Scientist: The target is a LuxR family two-component transcriptional regulator from Pseudacidovorax: MFRLLICDDHPPIRTALRLLARQVDATSDVTETGNARDLVEVLRGRRDFDLLVLDLQLPGMSGLNVLSEVKQLRPELAVLVLSADESPQSVDAALQAGASSYLFKSASETVLFQALKDVCGRRLALPESITAKAGGRGRTVPDDGLALSARQRDVLNCLLHGMSAKQVARTLGLSEGTVKSHTVAVFRALNVSSRAQAVVEAHRRGITLGC

The starting design is a 63-residue minibinder: GRRILFLGPFREGDDEKVRVYAQDEDGRVREYIVSRRDFDRWFRRYRESGNLEEFLDLVEEAQ

The two are predicted to dock like this:
């Protein structure tokens, strides 16, 4: 059971983190707080959390001071910091105060998910293959910001390999009509209107060819 | 330019390392893993100079 504590004053962020935690471990125990006072009270009452996700931009309080207090109360607690502050000074201060990791709020939901899986993997001994790309250095993490299904990503990968709709259909076990529908959805997600444009746009976004 | 999305120090056996997710100009996200010693040295240079591209070049070259 993965035990997650969240401190962030934005309900949509807490909802996203709860859902992502349960994708990593469906039995996740998620406790949410919206301010530093409630966070400290929870930590005084429970000692069994595996991870705190802490927003540094809390109203009326320095998030770095909260981080320092948390680490004094629970030196063993892993803390993933969320921050909109991209300055290296903020990063240094958080890491020096004992943050286990620093995630920029500019990161997509997919990157947030990968970060949670990495942290959960260390705590839960999850297989390196939670994602196909977890074991490589310098490897491409799947781009976030595209609302593509797994099947639509498969279609995109086939298109990037130069396959015709008939070849894609045969390779994926789909009808040509289904491939056409997925191709339209892929073009819409890339904001393009042709296969040639899709190839250029995928390259511009750093979407690499799969195996 | 490129930007950092995630920094995660971790330990692998006796080795201290840092996982870096960075996004390039095309929006592509890459994972890099560097030693903690190299990270601390290069990130300090970045803090002092403001030169993120140099930091990311060093991280990438260490792969």
């Amino acid at each position: 059971m993965f035990r997650l504590l969240i401190c962030d004053d934005h309900p949509p962020i807490r909802t996203a983190l709860r859902l992502l935690a349960r994708q990593v471990d469906a039995t996740s125990d998620v406790t949410e707080t919206g301010n530093a006072r409630d966070l400290v009270e929870v930590l005084r009452g429970r000692r069994d959390f595996d991870l705190l996700v802490l927003d540094l931009q809390l109203p009326g309080m320095s998030g770095l001071n909260v981080l320092s207090e948390v680490k004094q109360l629970r030196p063993e607690l892993a803390v993933l910091v969320l921050s909109a502050d991209e300055s290296p000074q903020s990063v240094d201060a958080a890491l020096q105060a004992g943050a286990s990791s620093y995630l920029f709020k500019s990161a997509s939901e997919t990157v947030l998910f990968q970060a949670l899986k990495d942290v959960c993997g260390r705590r839960l001994a999850l297989p390196e293959s939670i994602t196909a790309k977890a074991g490589g250095r310098g490897r491409t993490v799947p781009d976030d910001g595209l609302a593509l299904s797994a099947r639509q990503r498969d279609v995109l990968n086939c298109l990037l390999h130069g396959m015709s709709a008939k070849q894609v259909a045969r390779t994926l076990g789909l009808s040509e009509g289904t491939v056409k529908s997925h191709t339209v959805a892929v073009f819409r997600a890339l904001n393009v209107s042709s296969r040639a444009q899709a190839v250029v746009e995928a390259h511009r976004r750093g979407i690499t060819l799969g195996c | 330019g490129r930007r950092i999305l995630f920094l995660g120090p971790f330990r692998e056996g006796d080795d201290e390392k840092v996982r870096v997710y960075a996004q390039d100009e095309d929006g592509r996200v890459r994972e890099y893993i560097v030693s903690r010693r190299d990270f601390d040295r290069w990130f300090r240079r970045y803090r002092e100079s403001g030169n993120l591209e140099e930091f990311l070049d060093l991280v990438e070259e260490a792969q």

How does it sit?

Colleague: Structures and changes in binding all come from computer prediction, with nothing measured at the bench. The binder's first strand pairs with a target strand, Leu5 and Leu7 making backbone hydrogen bonds to target Phe104 and Tyr102. On its second strand, Arg19 and Tyr21 engage target Asp118, while its third strand runs along the target loop from Gly138 to Val141. Its first helix covers the target helix from Pro88 to Leu95. This design is our initial reference.

Scientist: What do Leu5Gln, Phe10His and Arg19Ser do together?

Colleague: Predicted affinity is about the same. Gln5 keeps leucine's backbone bond and its contacts with target Ala107 and Val111. His10 gives up a marginal contact with target Arg122, Ser19 loses the Asp118 salt bridge, and the binder shifts. The contacts don't explain why these losses cost so little. The reference stays.

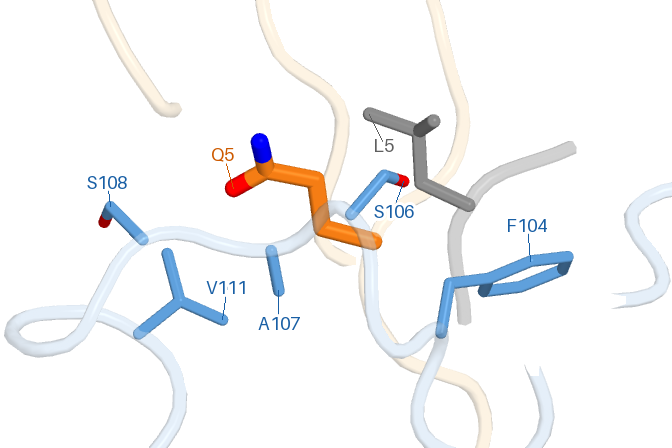
Leu5Gln near target Phe104, Ala107 and Val111, with the old side chain gray, the new one orange and target residues blue. The close-ups each come from a single predicted structure, whose polar contacts are dashed; only those that persist from model to model count as bonds in the text.

Scientist: And Phe6Trp with Glu31Gln, on the first and third strands?

Colleague: That design comes out behind in the prediction. Trp6 still lies against target Ser101, Leu103 and Ala115, and also reaches Asp118. Uncharged Gln31 loses both the salt bridge and the backbone bond to target Arg139, and binder Tyr21 loses its bond to Asp118. The bulkier ring or the missing charge could be responsible.

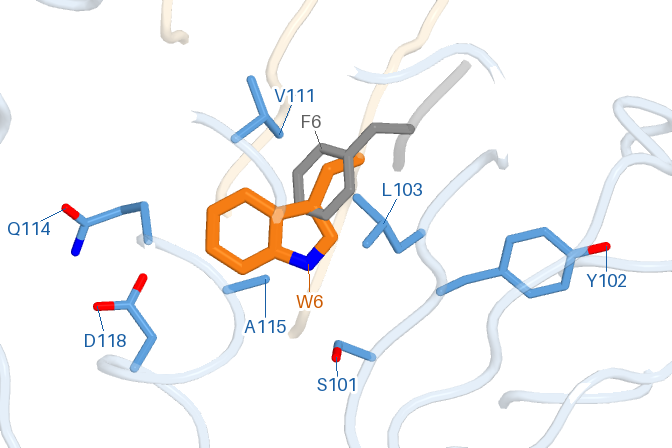
Phe6Trp beside target Ser101, Leu103, Ala115 and Asp118.

Scientist: What about Ile4Gln, Arg28Lys and Arg30Asn?

Colleague: Predicted affinity is far lower, and the binder cannot be placed reliably. In the reference, Ile4 rests against target Phe104, whereas both arginines only graze the target. A polar glutamine may suit that aromatic neighbor poorly, but the three mutations aren't separated.

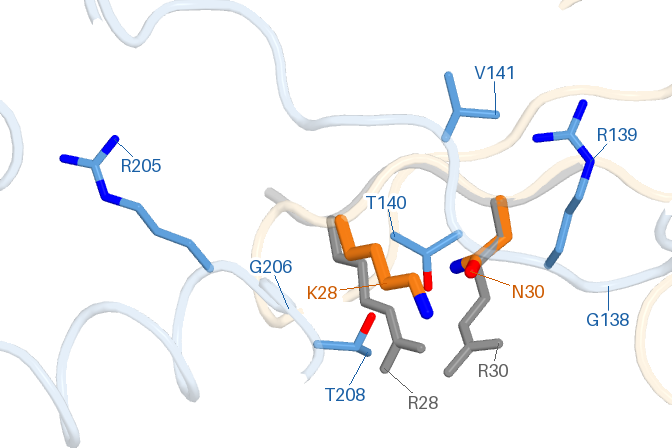
Arg28Lys and Arg30Asn laid onto the earlier pose, near target Gly138 to Val141 and Arg205.

Scientist: How does Leu5Met fare with Lys17Val?

Colleague: The pair is computed to be strongly unfavorable, leaving the binding position uncertain. Leu5 belongs to the strand pairing, while Lys17, on the second strand, has no stable target contact. Methionine is hydrophobic like leucine, so the old contacts offer no obvious explanation.

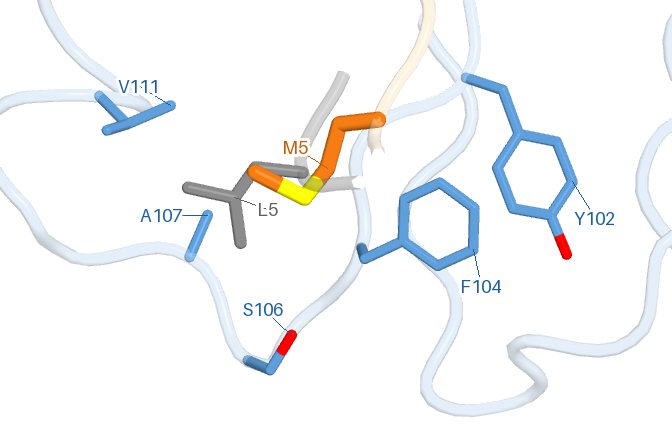
Leu5Met laid onto the earlier pose, beside target Phe104, Ala107 and Val111.

Scientist: What does Lys17Val do alone?

Colleague: It is predicted to be harmful, though less so than with Met5, which suggests methionine adds to the damage. Neither lysine nor valine holds a target contact here. The binder shifts and its Pro9 leaves target Leu95, so the effect looks indirect.

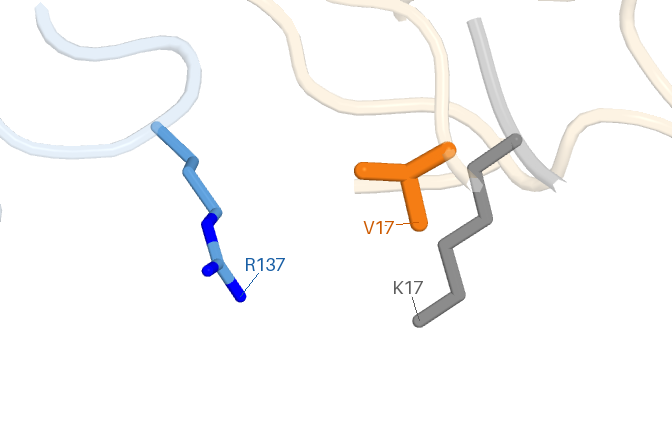
Lys17Val shown with target Arg137.

Scientist: And Lys17Val together with Glu16Asp?

Colleague: This design comes out far ahead in the prediction and becomes the reference. Neither position has a lasting target contact before or after. In the shifted pose, binder Phe10 takes over from Pro9 against target Leu95 and makes a backbone bond to Ser100, which may extend the strand pairing. Since Val17 alone is unfavorable, the shorter Asp16 seems to make the difference, at least alongside valine.

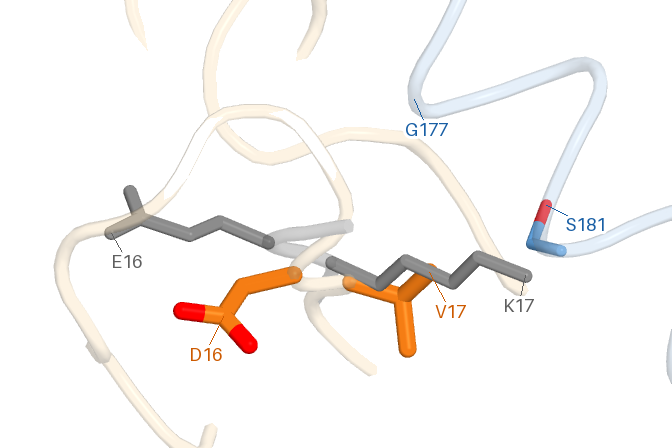
Glu16Asp and Lys17Val with target Gly177 and Ser181, the old binder laid onto the new pose.

Scientist: What happens with Arg3Leu and Glu60Gln?

Colleague: They are predicted to be very harmful, and no dependable arrangement emerges. In the reference, Arg3 brushes target Glu86 and Ser106, and Glu60, on the second helix, forms a salt bridge with target Arg137. Each mutation removes a charge near an opposite one, so either could matter.

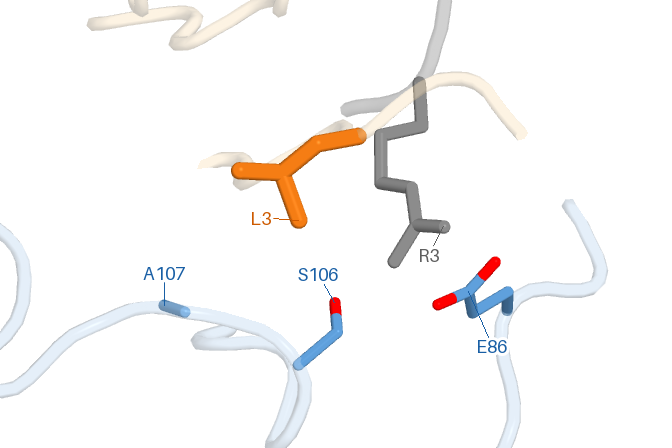
Arg3Leu laid onto the earlier pose, near target Glu86, Ser106 and Ala107.

Scientist: How about Asp15Ser and Val17Phe, both on the second strand?

Colleague: Predicted affinity is lower. Neither the old nor the new residues engage the target steadily. Binder Pro9 returns to target Leu95, and Phe10 loses its hold on Leu95 and Ser100. The pair appears to undo the arrangement that came with Asp16 and Val17.

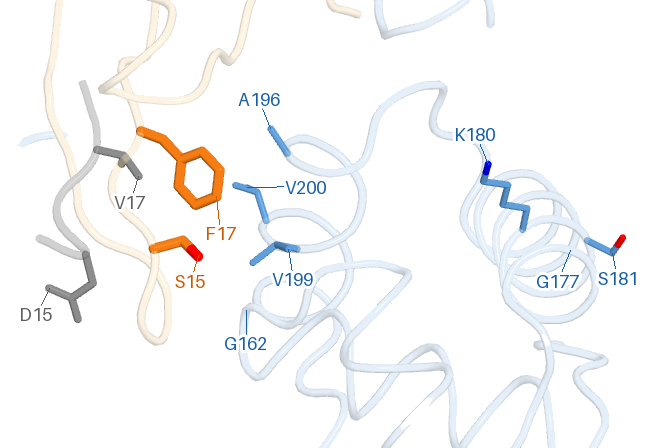
Asp15Ser and Val17Phe shown with target residues including Gly177, Lys180 and Ser181.

Scientist: And Arg3Glu with Leu5Lys?

Colleague: They come out far behind in the prediction. Lys5 keeps the backbone bond to target Phe104 and adds a hydrogen bond to Ser106, but loses Val111. Glu3 drops arginine's light contact with target Glu86, perhaps through repulsion. Both designs that replace Arg3 fare badly, although each carries another mutation.

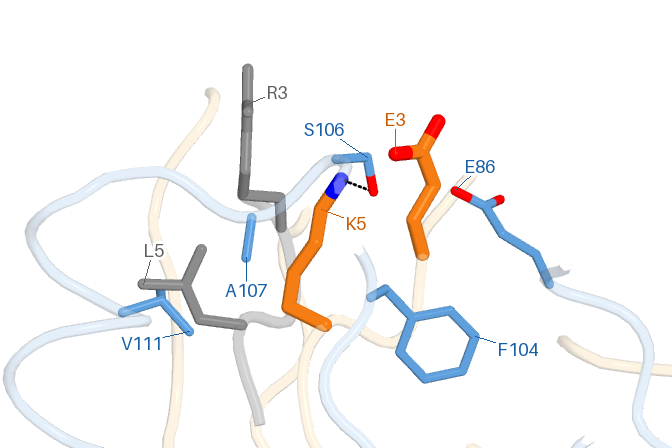
Arg3Glu and Leu5Lys near target Glu86, Phe104, Ser106 and Val111.

Scientist: What about Leu5Tyr by itself?

Colleague: It is predicted to be harmless, with no real gain, so the reference keeps leucine. Tyr5 preserves the backbone bond and the contacts with target Ala107 and Val111, and adds Ser106. Binder Arg3 gains a salt bridge to target Glu86, while Tyr21 leaves Val111. There is evidently room for a ring in this model.

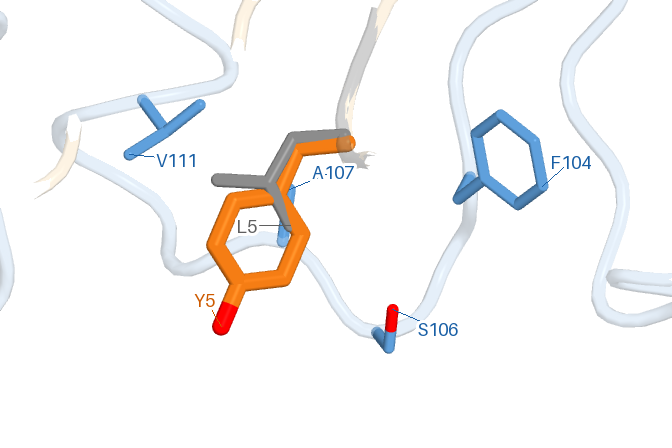
Leu5Tyr beside target Phe104, Ser106, Ala107 and Val111, the old binder laid onto the new pose.

Scientist: What do Gly1Ser, Gly8His and Asp14Pro do?

Colleague: Together they are computed to be favorable, and all three enter the reference. Gly8, on the first strand, only skims target Ser100 and Ser101, whereas His8 rests against Ser101, Asp118 and Val119. Positions 1 and 14 are in loops and have no steady target contact either way. Histidine filling the space that glycine leaves is a plausible cause, though not an isolated one. The gain comes despite binder Phe10 losing target Leu95 and Ser100.

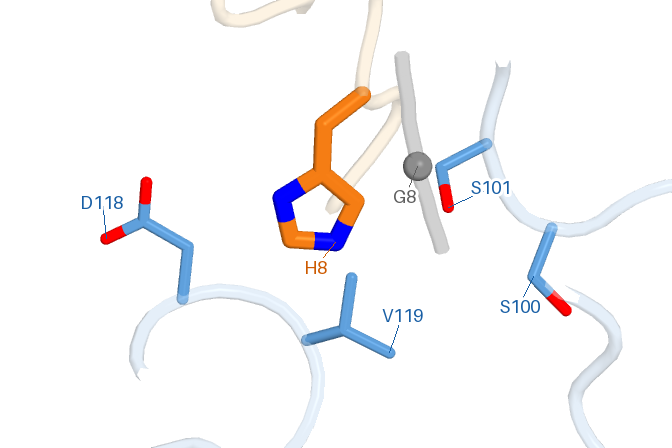
Gly8His beside target Ser100, Ser101, Asp118 and Val119.

Scientist: And Ile4Lys, Arg28His and Val29Arg?

Colleague: Predicted affinity falls sharply, with no trustworthy placement of the binder. In the reference, Ile4 meets target Phe104, Arg28 meets Thr140, and Val29 sits against Val111 and Val141, with a backbone bond to the latter. Putting long, charged side chains at two hydrophobic contacts is a likely problem, though His28 may contribute.

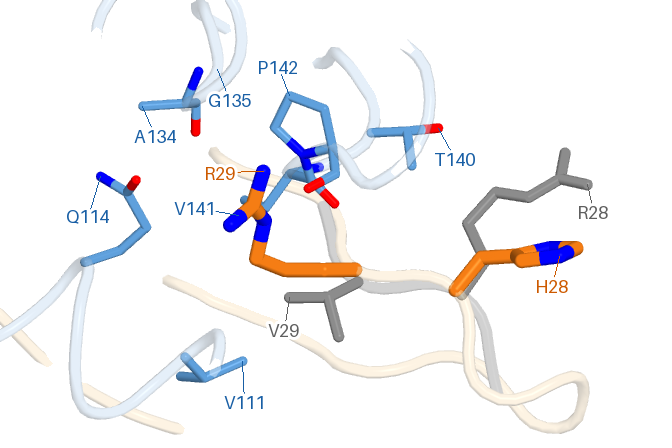
Arg28His and Val29Arg laid onto the earlier pose, near target Val111, Thr140 and Val141.

Scientist: What does Pro9Leu do on the first strand?

Colleague: It is predicted to be helpful and is carried into the reference. Leu9 keeps proline's contact with target Leu95 and adds a backbone bond to Ser100. Proline lacks a backbone NH and restricts the chain, so leucine probably lets the strands pair more fully. Binder Phe39 also gains target Leu95, while Leu7 loses Val91 and His8 loses Ser101.

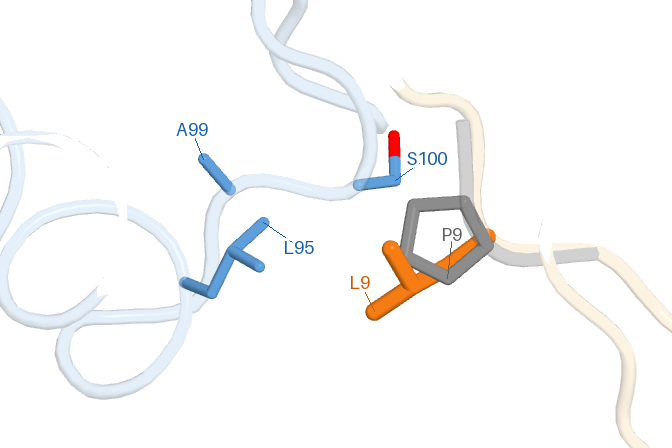
Pro9Leu beside target Leu95, Ala99 and Ser100, the old binder laid onto the new pose.

Scientist: How does Arg19Phe fare?

Colleague: It comes out behind in the prediction. Arg19 forms a salt bridge with target Asp118, despite sitting near the positive Arg123. Phe19 cannot make that bridge and meets target Arg188 instead, while binder His8 loses Asp118 and Glu31 loses its bridge to Arg123. Disturbing this charged network may explain the cost. Still, the earlier design with Ser19 holds level, so the bridge isn't always required.

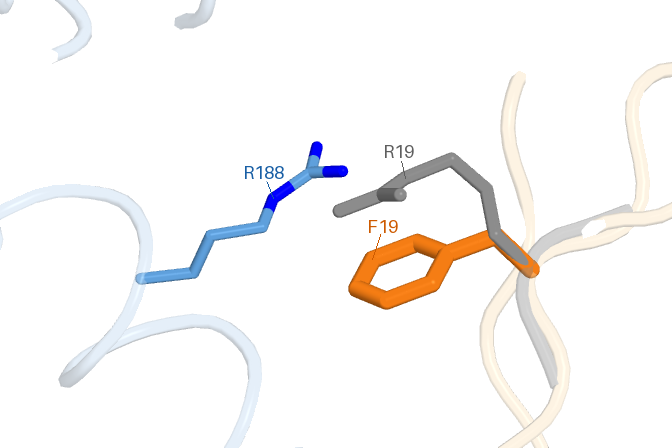
Arg19Phe with target Arg188, the old binder laid onto the new pose.

Scientist: What about Leu7Ile with Gln23Asp?

Colleague: The prediction shows little change, and the reference stands. Ile7 keeps the backbone bond to target Tyr102, as suits a residue comfortable in strands. Position 23 has no stable target contact in either form. Binder Val29 trades target Val141 for Ile130 without an apparent net cost.

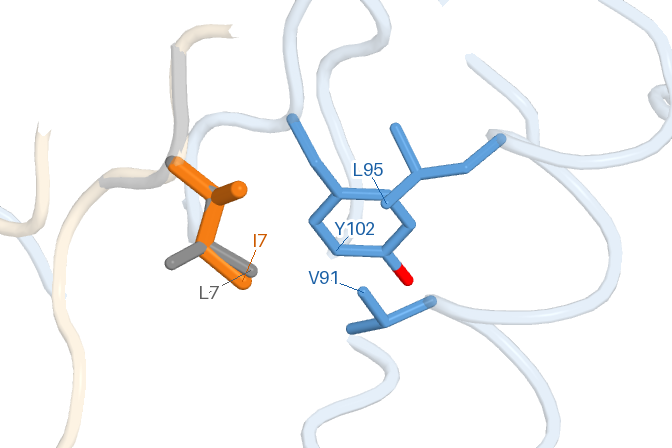
Leu7Ile near target Val91, Leu95 and Tyr102, the old binder laid onto the new pose.

Scientist: And Glu60Gln alone?

Colleague: It is computed to be neutral, so glutamate stays. Glu60 now lies against target Arg137 without a salt bridge, and Gln60 touches it only faintly. That casts suspicion on Arg3Leu in the earlier pair, but doesn't settle it, because that reference did have the bridge.

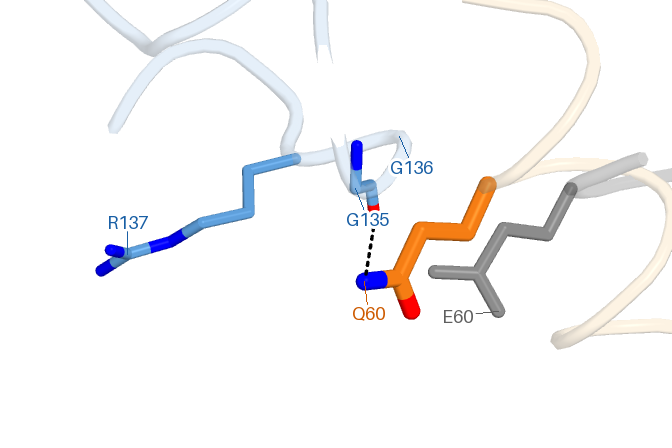
Glu60Gln near target Gly135, Gly136 and Arg137.

Scientist: What happens with Tyr21Phe, Phe39Ile and Glu60Lys?

Colleague: Predicted affinity is much lower, and the binder's position becomes uncertain. Phe21 lacks the hydroxyl that bonds to target Asp118, Ile39 replaces a larger ring against Leu95, and Lys60 brings a positive charge toward Arg137. Any of these could contribute.

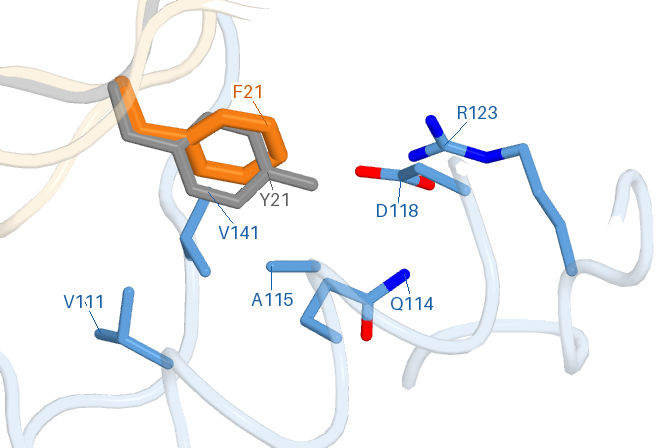
Tyr21Phe laid onto the earlier pose, among target Val111, Gln114, Asp118 and Val141.

Scientist: Which design is best overall?

Colleague: The one carrying Gly1Ser, Gly8His, Pro9Leu, Asp14Pro, Glu16Asp and Lys17Val. It comes out far ahead of the start in the prediction, with a confidently modelled interface. Its sequence is: SRRILFLHLFREGPDDVVRVYAQDEDGRVREYIVSRRDFDRWFRRYRESGNLEEFLDLVEEAQ

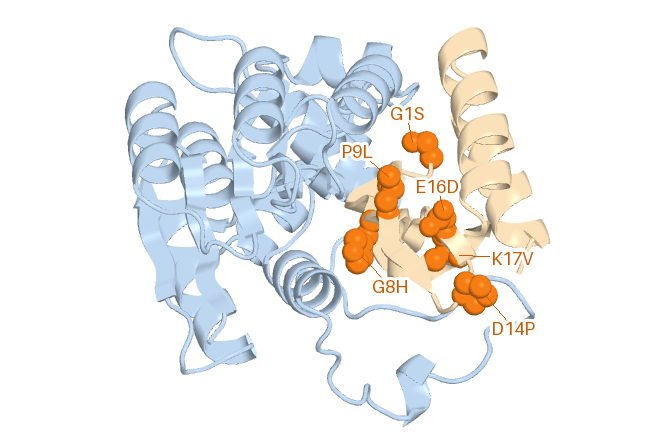
The final complex, with the target pale blue, the binder pale orange and side chains that differ from the start as orange spheres.

Scientist: So what does this target want from a binder?

Colleague: The predictions favor a strand whose positions 5, 7 and 9 pair with target Phe104, Tyr102 and Ser100, with leucine rather than proline at 9. The best design has histidine at 8 against target Asp118 and Val119, and hydrophobic Ile4, Phe6 and Val29 against Phe104, Leu103 and Val141, respectively. Its Arg19 and Tyr21 engage target Asp118, and its Glu31 pairs with Arg123 and Arg139. On the first helix, aromatic residues at 39, 43 and 46 cover target Leu95, Val91 and Pro88, while Arg47 bridges to Asp92.

Away from direct contact, the predictions favor Asp16 and Val17 together, but not Val17 alone. They argue against phenylalanine at 19 and, less firmly because those mutations come in groups, against polar or charged residues at 4 and 29, replacing Arg3, or removing the charge at 31 or the hydroxyl at 21.